Sequence changes in a minibinder against ADP-ribosylation factor-like protein 8B

The target was ADP-ribosylation factor-like protein 8B from Pentapetalae.

Target sequence: MSQPRFRSMWERYCRAVSALVYVVDAADHDNMIVSRNELHDLLNKPSLNGIPLLVLGNKIDKPEALTKQDLTDQMELESITDREVCCFMISCKNSTNIDTVIDWLVKHSKAKN

Starting binder sequence: NKYSIKDAFKFLLNMDKIKSPEKAEKFEKYFETIMEAKSDEEVKEILEEIIEELEEEIEESDDDDVDLFLLFLRIAKYLNNQ

Predicted starting complex, target first:
């Protein structure tokens, strides 16, 4: 069950959304279908139409983590054709590839004014 | 300046995936402390302290909630330094 108070607090401070970042546990094979369905439902929101999507496969420090291609396939990211989609594999625990995430976000920080 | 941390909210993260009510309350207090800071230098110091505390926590155990909040804090720290 999600904790919607962060969403409410976030929305009070949020200005124009420049990018959607979706984080998934790449080592949690059992919940991949749930994550896929949740992401695709989120993308149907009219307020997010056309906004660039960054998917982050977290926990690559674990040997069972999916590869980038496996995550792309199981999340069905290639079926998303109405916006820019990018996928990076990261480890929050080890700070692996976080600089790559930040660089992407900076390039996409120009808000729809 | 503290308006720089608001730029982290231009990126819609799936923060509503925080599962633990105890973690949600803890992280909300961290967020409130950050937003009450009176200078860019105070924001920087608060972010670094919280990040270090949470990095020690995840070294001891895996926690999806901590991972998500750490990602947000690292983005906010970078943007605050712009």
């Amino acid at each position: 069950m999600s904790q919607p108070r962060f969403r409410s607090m976030w929305e009070r401070y949020c200005r124009a959304v420049s990018a959607l970042v979706y984080v998934v546990d790449a080592a949690d094979h059992d919940n991949m279908i749930v994550s896929r369905n949740e992401l695709h439902d989120l993308l149907n929101k009219p307020s997010l139409n056309g906004i660039p999507l960054l998917v982050l496969g977290n926990k690559i420090d674990k040997p069972e983590a999916l590869t980038k291609q496996d995550l792309t396939d199981q999340m069905e990211l290639e079926s998303i054709t109405d916006r820019e989609v990018c996928c990076f594999m990261i480890s929050c625990k080890n700070s692996t590839n976080i600089d790559t995430v930040i660089d992407w976000l900076v390039k996409h920080s120009k808000a729809k004014n | 300046n503290k308006y720089s941390i608001k730029d982290a909210f231009k990126f819609l993260l799936n923060m509503d995936k925080i599962k633990s009510p105890e973690k949600a309350e803890k992280f909300e207090k961290y967020f409130e402390t950050i937003m009450e800071a009176k200078s860019d230098e105070e924001v920087k110091e608060i972010l670094e302290e919280i990040i270090e505390e949470l990095e020690e926590e995840i070294e001891e155990s895996d926690d999806d909630d901590v991972d998500l909040f750490l990602l947000f804090l690292r983005i906010a720290k970078y943007l605050n330094n712009q």

All structures and all gains or losses in binding described here were computed, and none was checked by experiment.

Trial 1. With L12R in the binder's strand and R74Y in its fourth helix, the design was predicted to bind far more tightly. Arg12 kept the backbone hydrogen bonds to target Ala19 and Val21 and the packing against Trp10 and Leu20, exchanging Leu48 for Tyr13 and Val17. Tyr74 still bonded to the target's Cys92 backbone, and packed against Ser95 and Ile98 where arginine had hydrogen-bonded to Ser95. Both side chains may have covered more nonpolar surface, but the pose shifted and their contributions could not be separated. This became the running best.

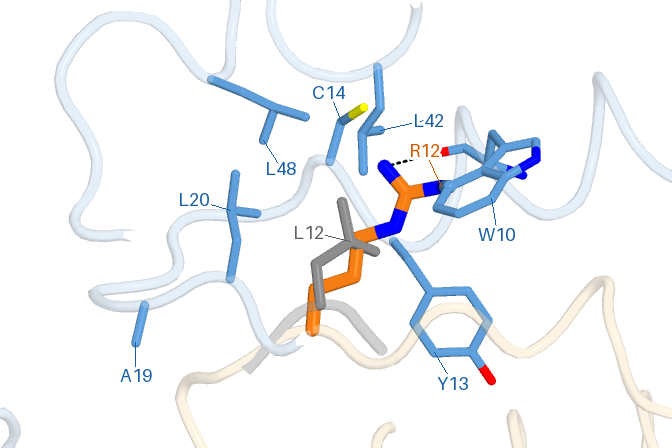
L12R near target Trp10, Tyr13, Ala19 and Leu20, with the old side chain gray, the new one orange and target residues blue. Each close-up shows one of several predicted models, with close polar atoms joined by dashes; some don't hold up in repeat predictions, and the text doesn't count them.

Trial 2. F11L in the strand and K17E in the following loop came out far behind in the prediction. Phe11 had rested on target Ala19, Val21 and Leu105, and Lys17 had hydrogen-bonded to target Ser35. In the shifted pose, neither replacement held a lasting contact. Leucine may have been too small for the ring's hydrophobic site.

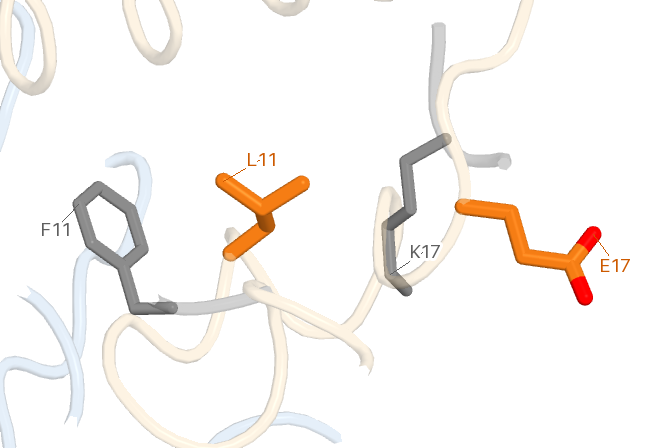
F11L and K17E, with the old binder laid onto the new pose and no target residue near enough to draw.

Trial 3. The loop changes N1Q and D16N left predicted binding about the same. Binder position 1 stayed clear of the target. Asn16 replaced a like-charge approach to target Glu38 with a hydrogen bond, an apparent chemical improvement that brought no clear benefit. The running best was kept.

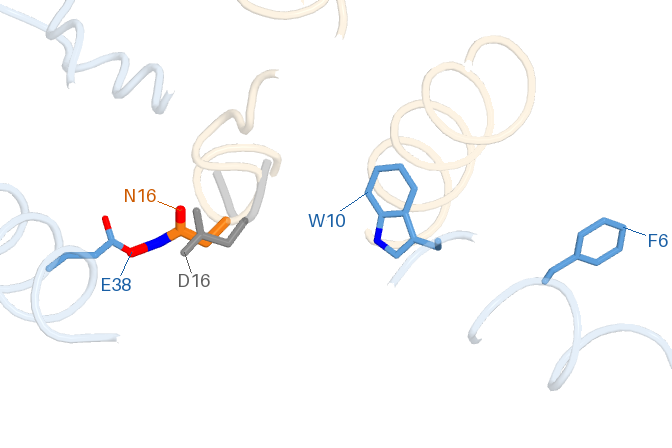
D16N beside target Phe6, Trp10 and Glu38.

Trial 4. A8S in the first helix, with K10V just before the strand, was far inferior by the score. Both residues at position 8 only grazed target Ser109. Val10 packed against target Ala16 and Val17 but kept only the backbone-to-backbone bond among lysine's hydrogen bonds to Ser18. Binder Asn14 also lost its backbone pairing with target Val21, suggesting a loosened strand.

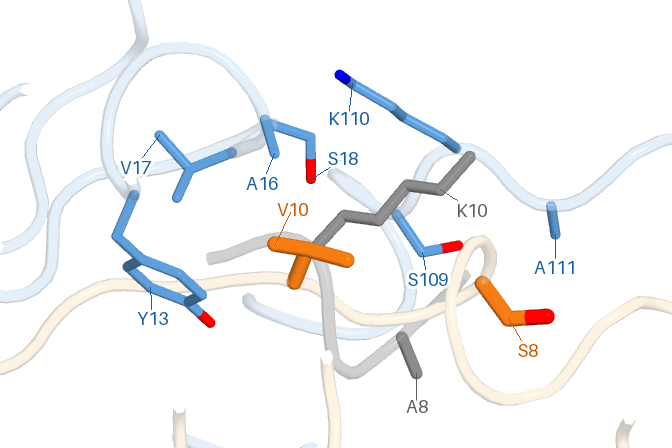
K10V and A8S with target Ala16, Val17, Ser18 and Ser109.

Trial 5. Combining D16H with E28R in the second helix made little difference to the prediction. His16 packed against and hydrogen-bonded to target Arg7 and Glu38. Position 28 moved from target Tyr13 to Met9 and Arg5, the latter a like charge. As the pose shifted, binder Phe11 left target Val21, so gains and losses may have cancelled. Neither change was retained.

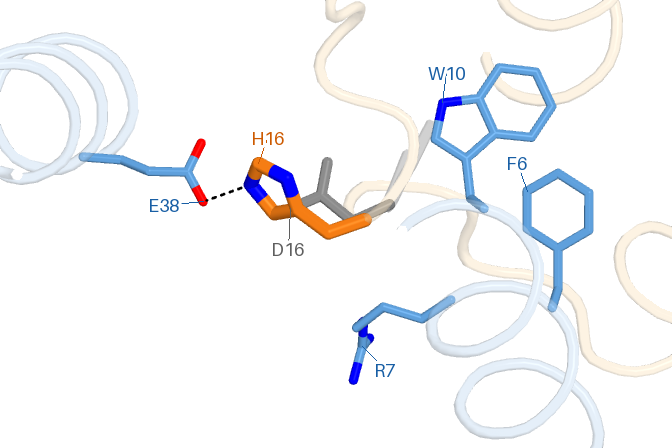
D16H among target Phe6, Arg7, Trp10 and Glu38.

Trial 6. The variant carrying R12F and the loop change M15K was expected to be a far weaker binder. It adopted a different pose in which Phe12 touched only target Val21, without arginine's broad packing or backbone pairing. Position 15 had no persistent contact before or after, so the disrupted strand was the likelier cause.

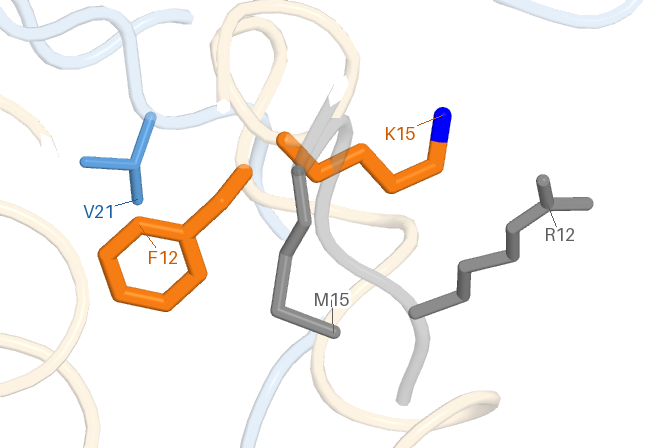
R12F and M15K with target Val21, the old binder laid onto the new pose.

Trial 7. E28K, together with L70W in the fourth helix, was predicted to bind more weakly. Lys28 packed against target Trp10 in place of Tyr13. Leu70 had sat against target Cys92, which the bulkier tryptophan scarcely reached. Poorer fit there may have outweighed a new salt bridge between binder Lys17 and target Glu38.

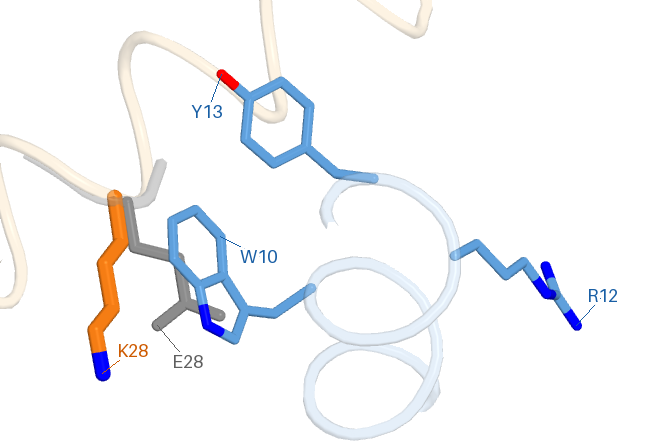
E28K near target Trp10, Arg12 and Tyr13.

Trial 8. R12M, paired with F27E in the second helix, fell far behind in the prediction. No reliable pose emerged, so new contacts could not be assigned. The changes removed the well-connected Arg12 side chain and put a charge in place of Phe27, which had no stable target contact but may have supported the binder's fold.

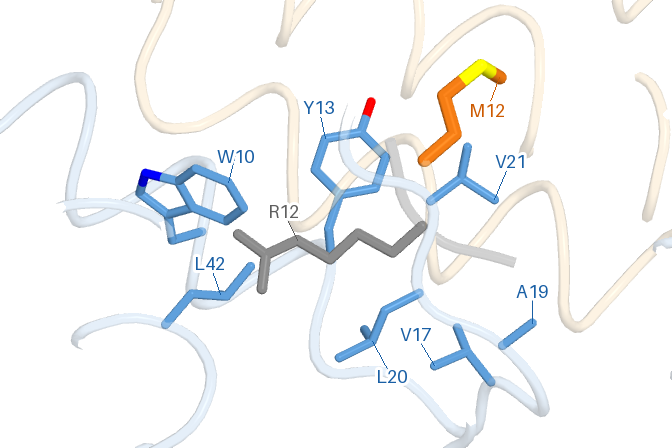
R12M laid onto the earlier pose, near target Trp10, Tyr13, Val17 and Leu20.

Trial 9. D16Y, with P21Y in the second helix, was level with the running best by the score and was not adopted. Tyr16 engaged target Arg7 and Glu38 much as histidine had, and Tyr21 reached target Met1 and Ser2, where proline had made no contact. The pose shifted and binder Phe11 lost target Ala19 and Val21, possibly offsetting these peripheral gains.

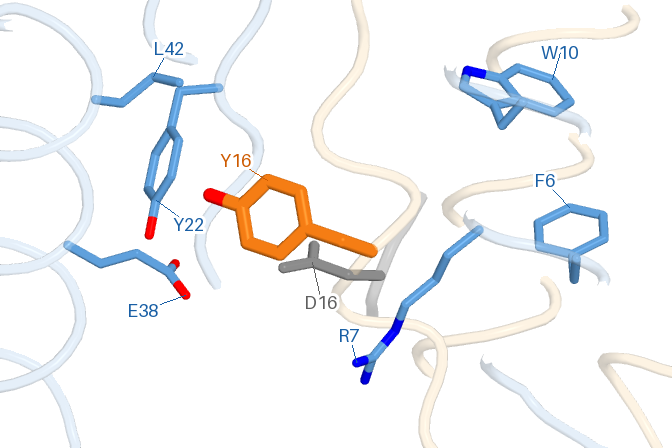
D16Y with target Phe6, Arg7, Trp10 and Glu38.

Trial 10. Introducing A8R and the strand change L13Y gave a design predicted to bind far more weakly. Arg8 packed against target Ser109 more fully than alanine had, and binder Tyr13 kept leucine's contact with target Val21. The pose shifted and binder Lys10 lost a hydrogen bond to target Ser18, but the contacts did not explain so large a decline.

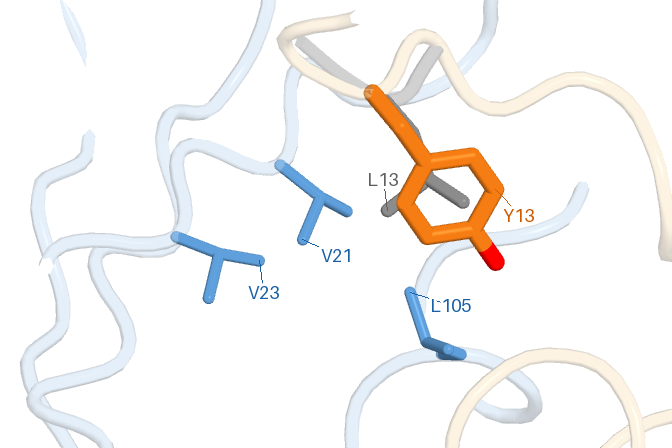
L13Y beside target Val21, Val23 and Leu105.

Trial 11. N14H just after the strand and A24V in the second helix were together inferior by the score. His14 kept target Val21 and Tyr22 and added Leu42 and Glu38, but lacked asparagine's hydrogen bond to the Val23 backbone. Binder Val24 newly touched target Ser2 and Phe6 in a shifted pose. The lost bond may have mattered more than the added contacts.

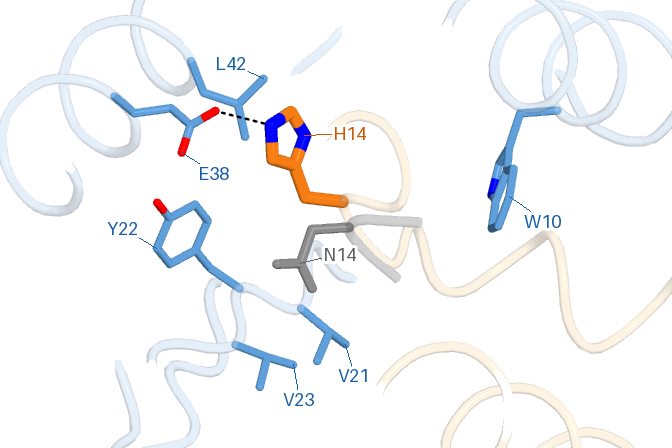
N14H with target Val21, Tyr22, Val23, Glu38 and Leu42.

Trial 12. When F11L was combined with L71F in the fourth helix, the design came out far behind in the prediction. Phe71 extended leucine's contact with target Ile98 to Val23, Leu56, Cys92 and Val101. However, the pose shifted, Leu11 kept only target Leu105, and binder Leu70 and Tyr74 lost their packing. This second decline with F11L suggested that the ring at position 11 mattered, though the change was never tested alone.

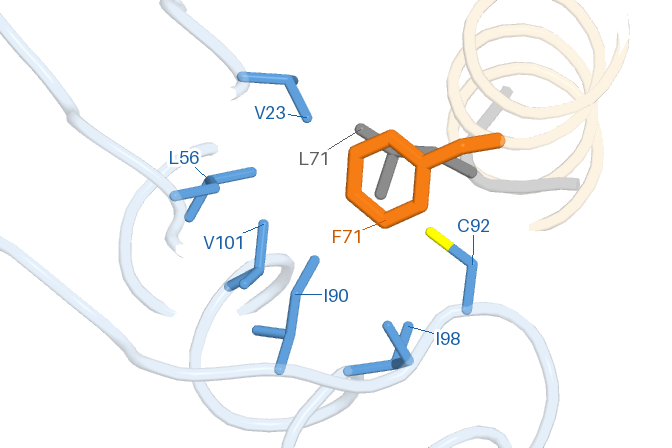
L71F among target Val23, Leu56, Cys92, Ile98 and Val101.

Trial 13. R12F with D67S in the fourth helix was expected to be a weaker binder. Like aspartate, Ser67 hydrogen-bonded to target Asn58 and packed against Cys92. Phe12 again touched only target Val21 in a different pose, pointing to position 12 as the probable source of the loss.

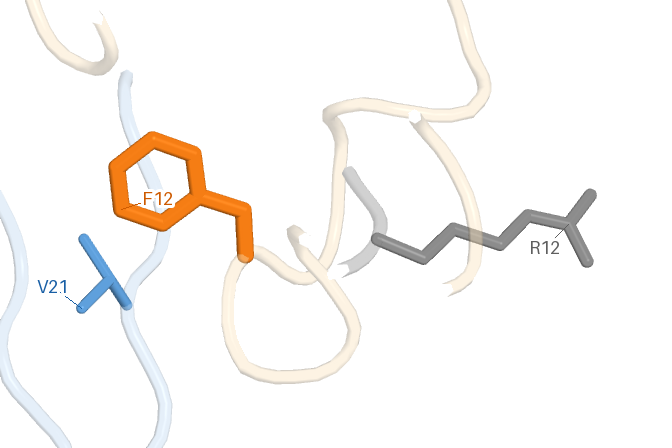
R12F with target Val21, the old binder laid onto the new pose.

Trial 14. The pair K10E and L13Y was far inferior by the score and yielded no trustworthy pose. Binder Lys10 had bonded to target Ser18, and Leu13 had packed against target Val21. Reversing one's charge and enlarging the other may have disturbed the strand, consistent with the earlier declines involving these positions.

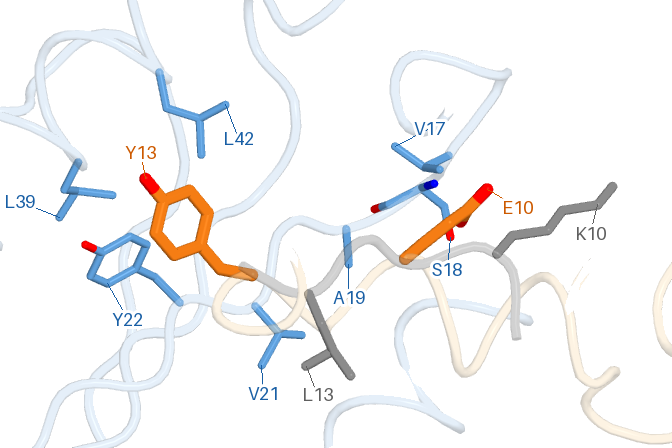
K10E and L13Y laid onto the earlier pose, near target Val17, Ser18, Ala19 and Val21.

Trial 15. For F9D in the first helix plus D16A, much weaker binding was predicted. Phe9 had only brushed target Arg15, Asp16 had lain near target Glu38, and neither replacement kept a contact. The pose shifted, and binder Phe11 left target Ala19. Since other changes at position 16 had been tolerated, a charge replacing Phe9 was the more plausible cause.

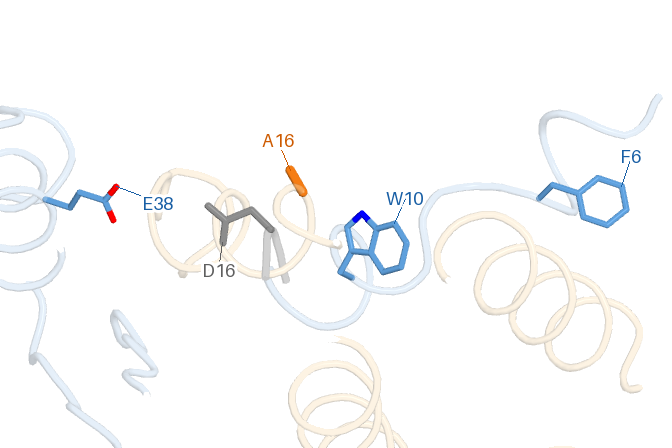
D16A near target Phe6, Trp10 and Glu38.

Trial 16. F31S in the second helix and Y78M in the fourth came out behind in the prediction. Ser31 touched target Met9 in place of Tyr13 and Arg15, whereas Met78 kept tyrosine's contact with target Ile102. Losing either ring could have contributed, as could the pose shift that separated binder Phe11 from target Val21.

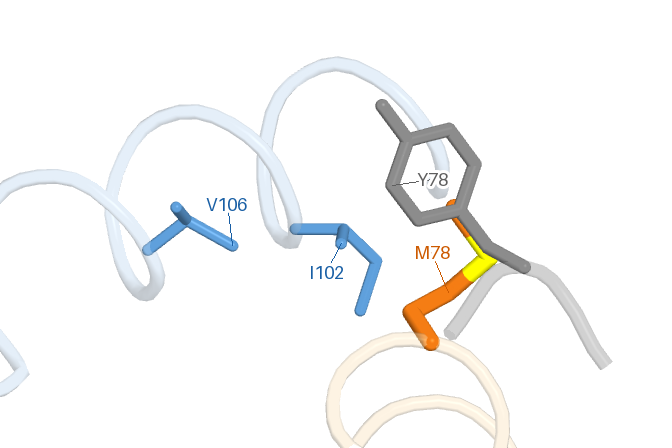
Y78M beside target Ile102 and Val106.

Trial 17. With M15K and L70V, the design was predicted to bind more weakly. Position 15 again made no lasting contact, and Val70 still met target Cys92. Binder Lys17 gained a salt bridge to target Glu38, while Lys10 lost a hydrogen bond to target Ser18. These small differences gave no clear explanation.

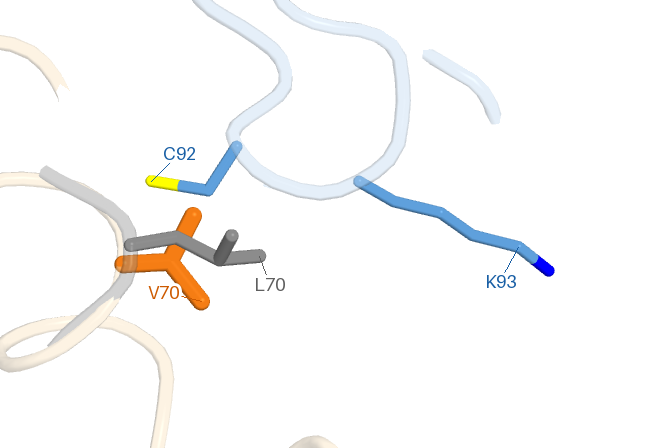
L70V next to target Cys92 and Lys93.

Trial 18. K17Y with Y78F was superior by the score and became the running best. Tyr17 gave up lysine's hydrogen bond to target Ser35, packed along Val23, Val24 and Asp25, and hydrogen-bonded to Asn58. Phe78 kept the contact with target Ile102 without the hydroxyl. Tyr17, offering both a flat packing surface and a polar tip, was the likelier contributor, although it was not isolated.

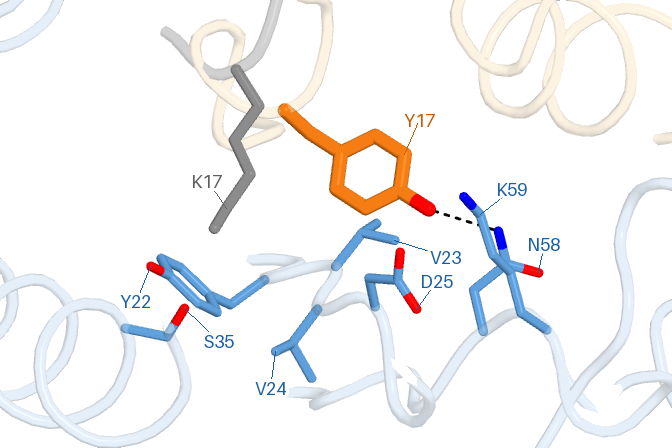
K17Y with target Val23, Val24, Asp25, Ser35 and Asn58.

The best design overall carried L12R, K17Y, R74Y and Y78F. It had a confidently modelled interface and was predicted to bind far more tightly than the start.

Final binder sequence: NKYSIKDAFKFRLNMDYIKSPEKAEKFEKYFETIMEAKSDEEVKEILEEIIEELEEEIEESDDDDVDLFLLFLYIAKFLNNQ

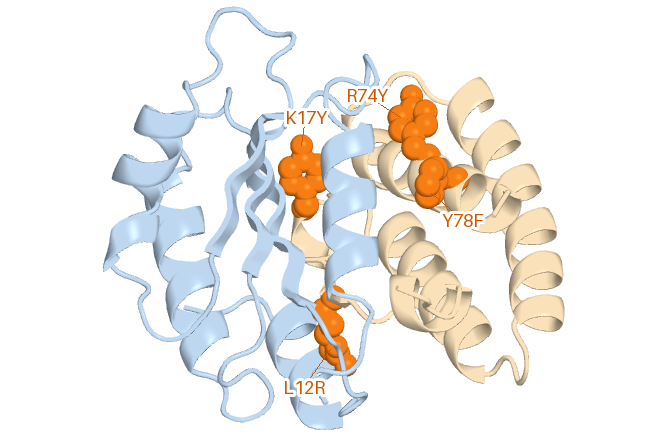
The final complex, with the target pale blue, the binder pale orange and the changed side chains as orange spheres.

The predictions favored a binder whose residues 10 to 14 lay along target Ser18 to Val23, secured by backbone hydrogen bonds. The preferred side chains there were lysine at 10, an aromatic ring at 11 against target Ala19, Val21 and Leu105, a long arginine at 12 across Trp10, Val17 and Leu20, leucine at 13, and asparagine at 14 to bond with the Val23 backbone. Tyrosine at binder position 17 extended this surface to target Asn58.

They also favored a largely hydrophobic face on the fourth helix, with binder Leu70 against target Cys92, Leu71 and Tyr74 against Ile98, and Phe78 against Ile102. Position 16 accepted asparagine, histidine or tyrosine without net gain. Designs fared worse with leucine at 11, phenylalanine or methionine at 12, tyrosine at 13, tryptophan or valine at 70, or small or acidic residues replacing Phe9, Phe27 or Phe31. Because changes came in pairs, these individual preferences remained inferences. The broader pattern argued against adding contacts at the expense of the strand's fit.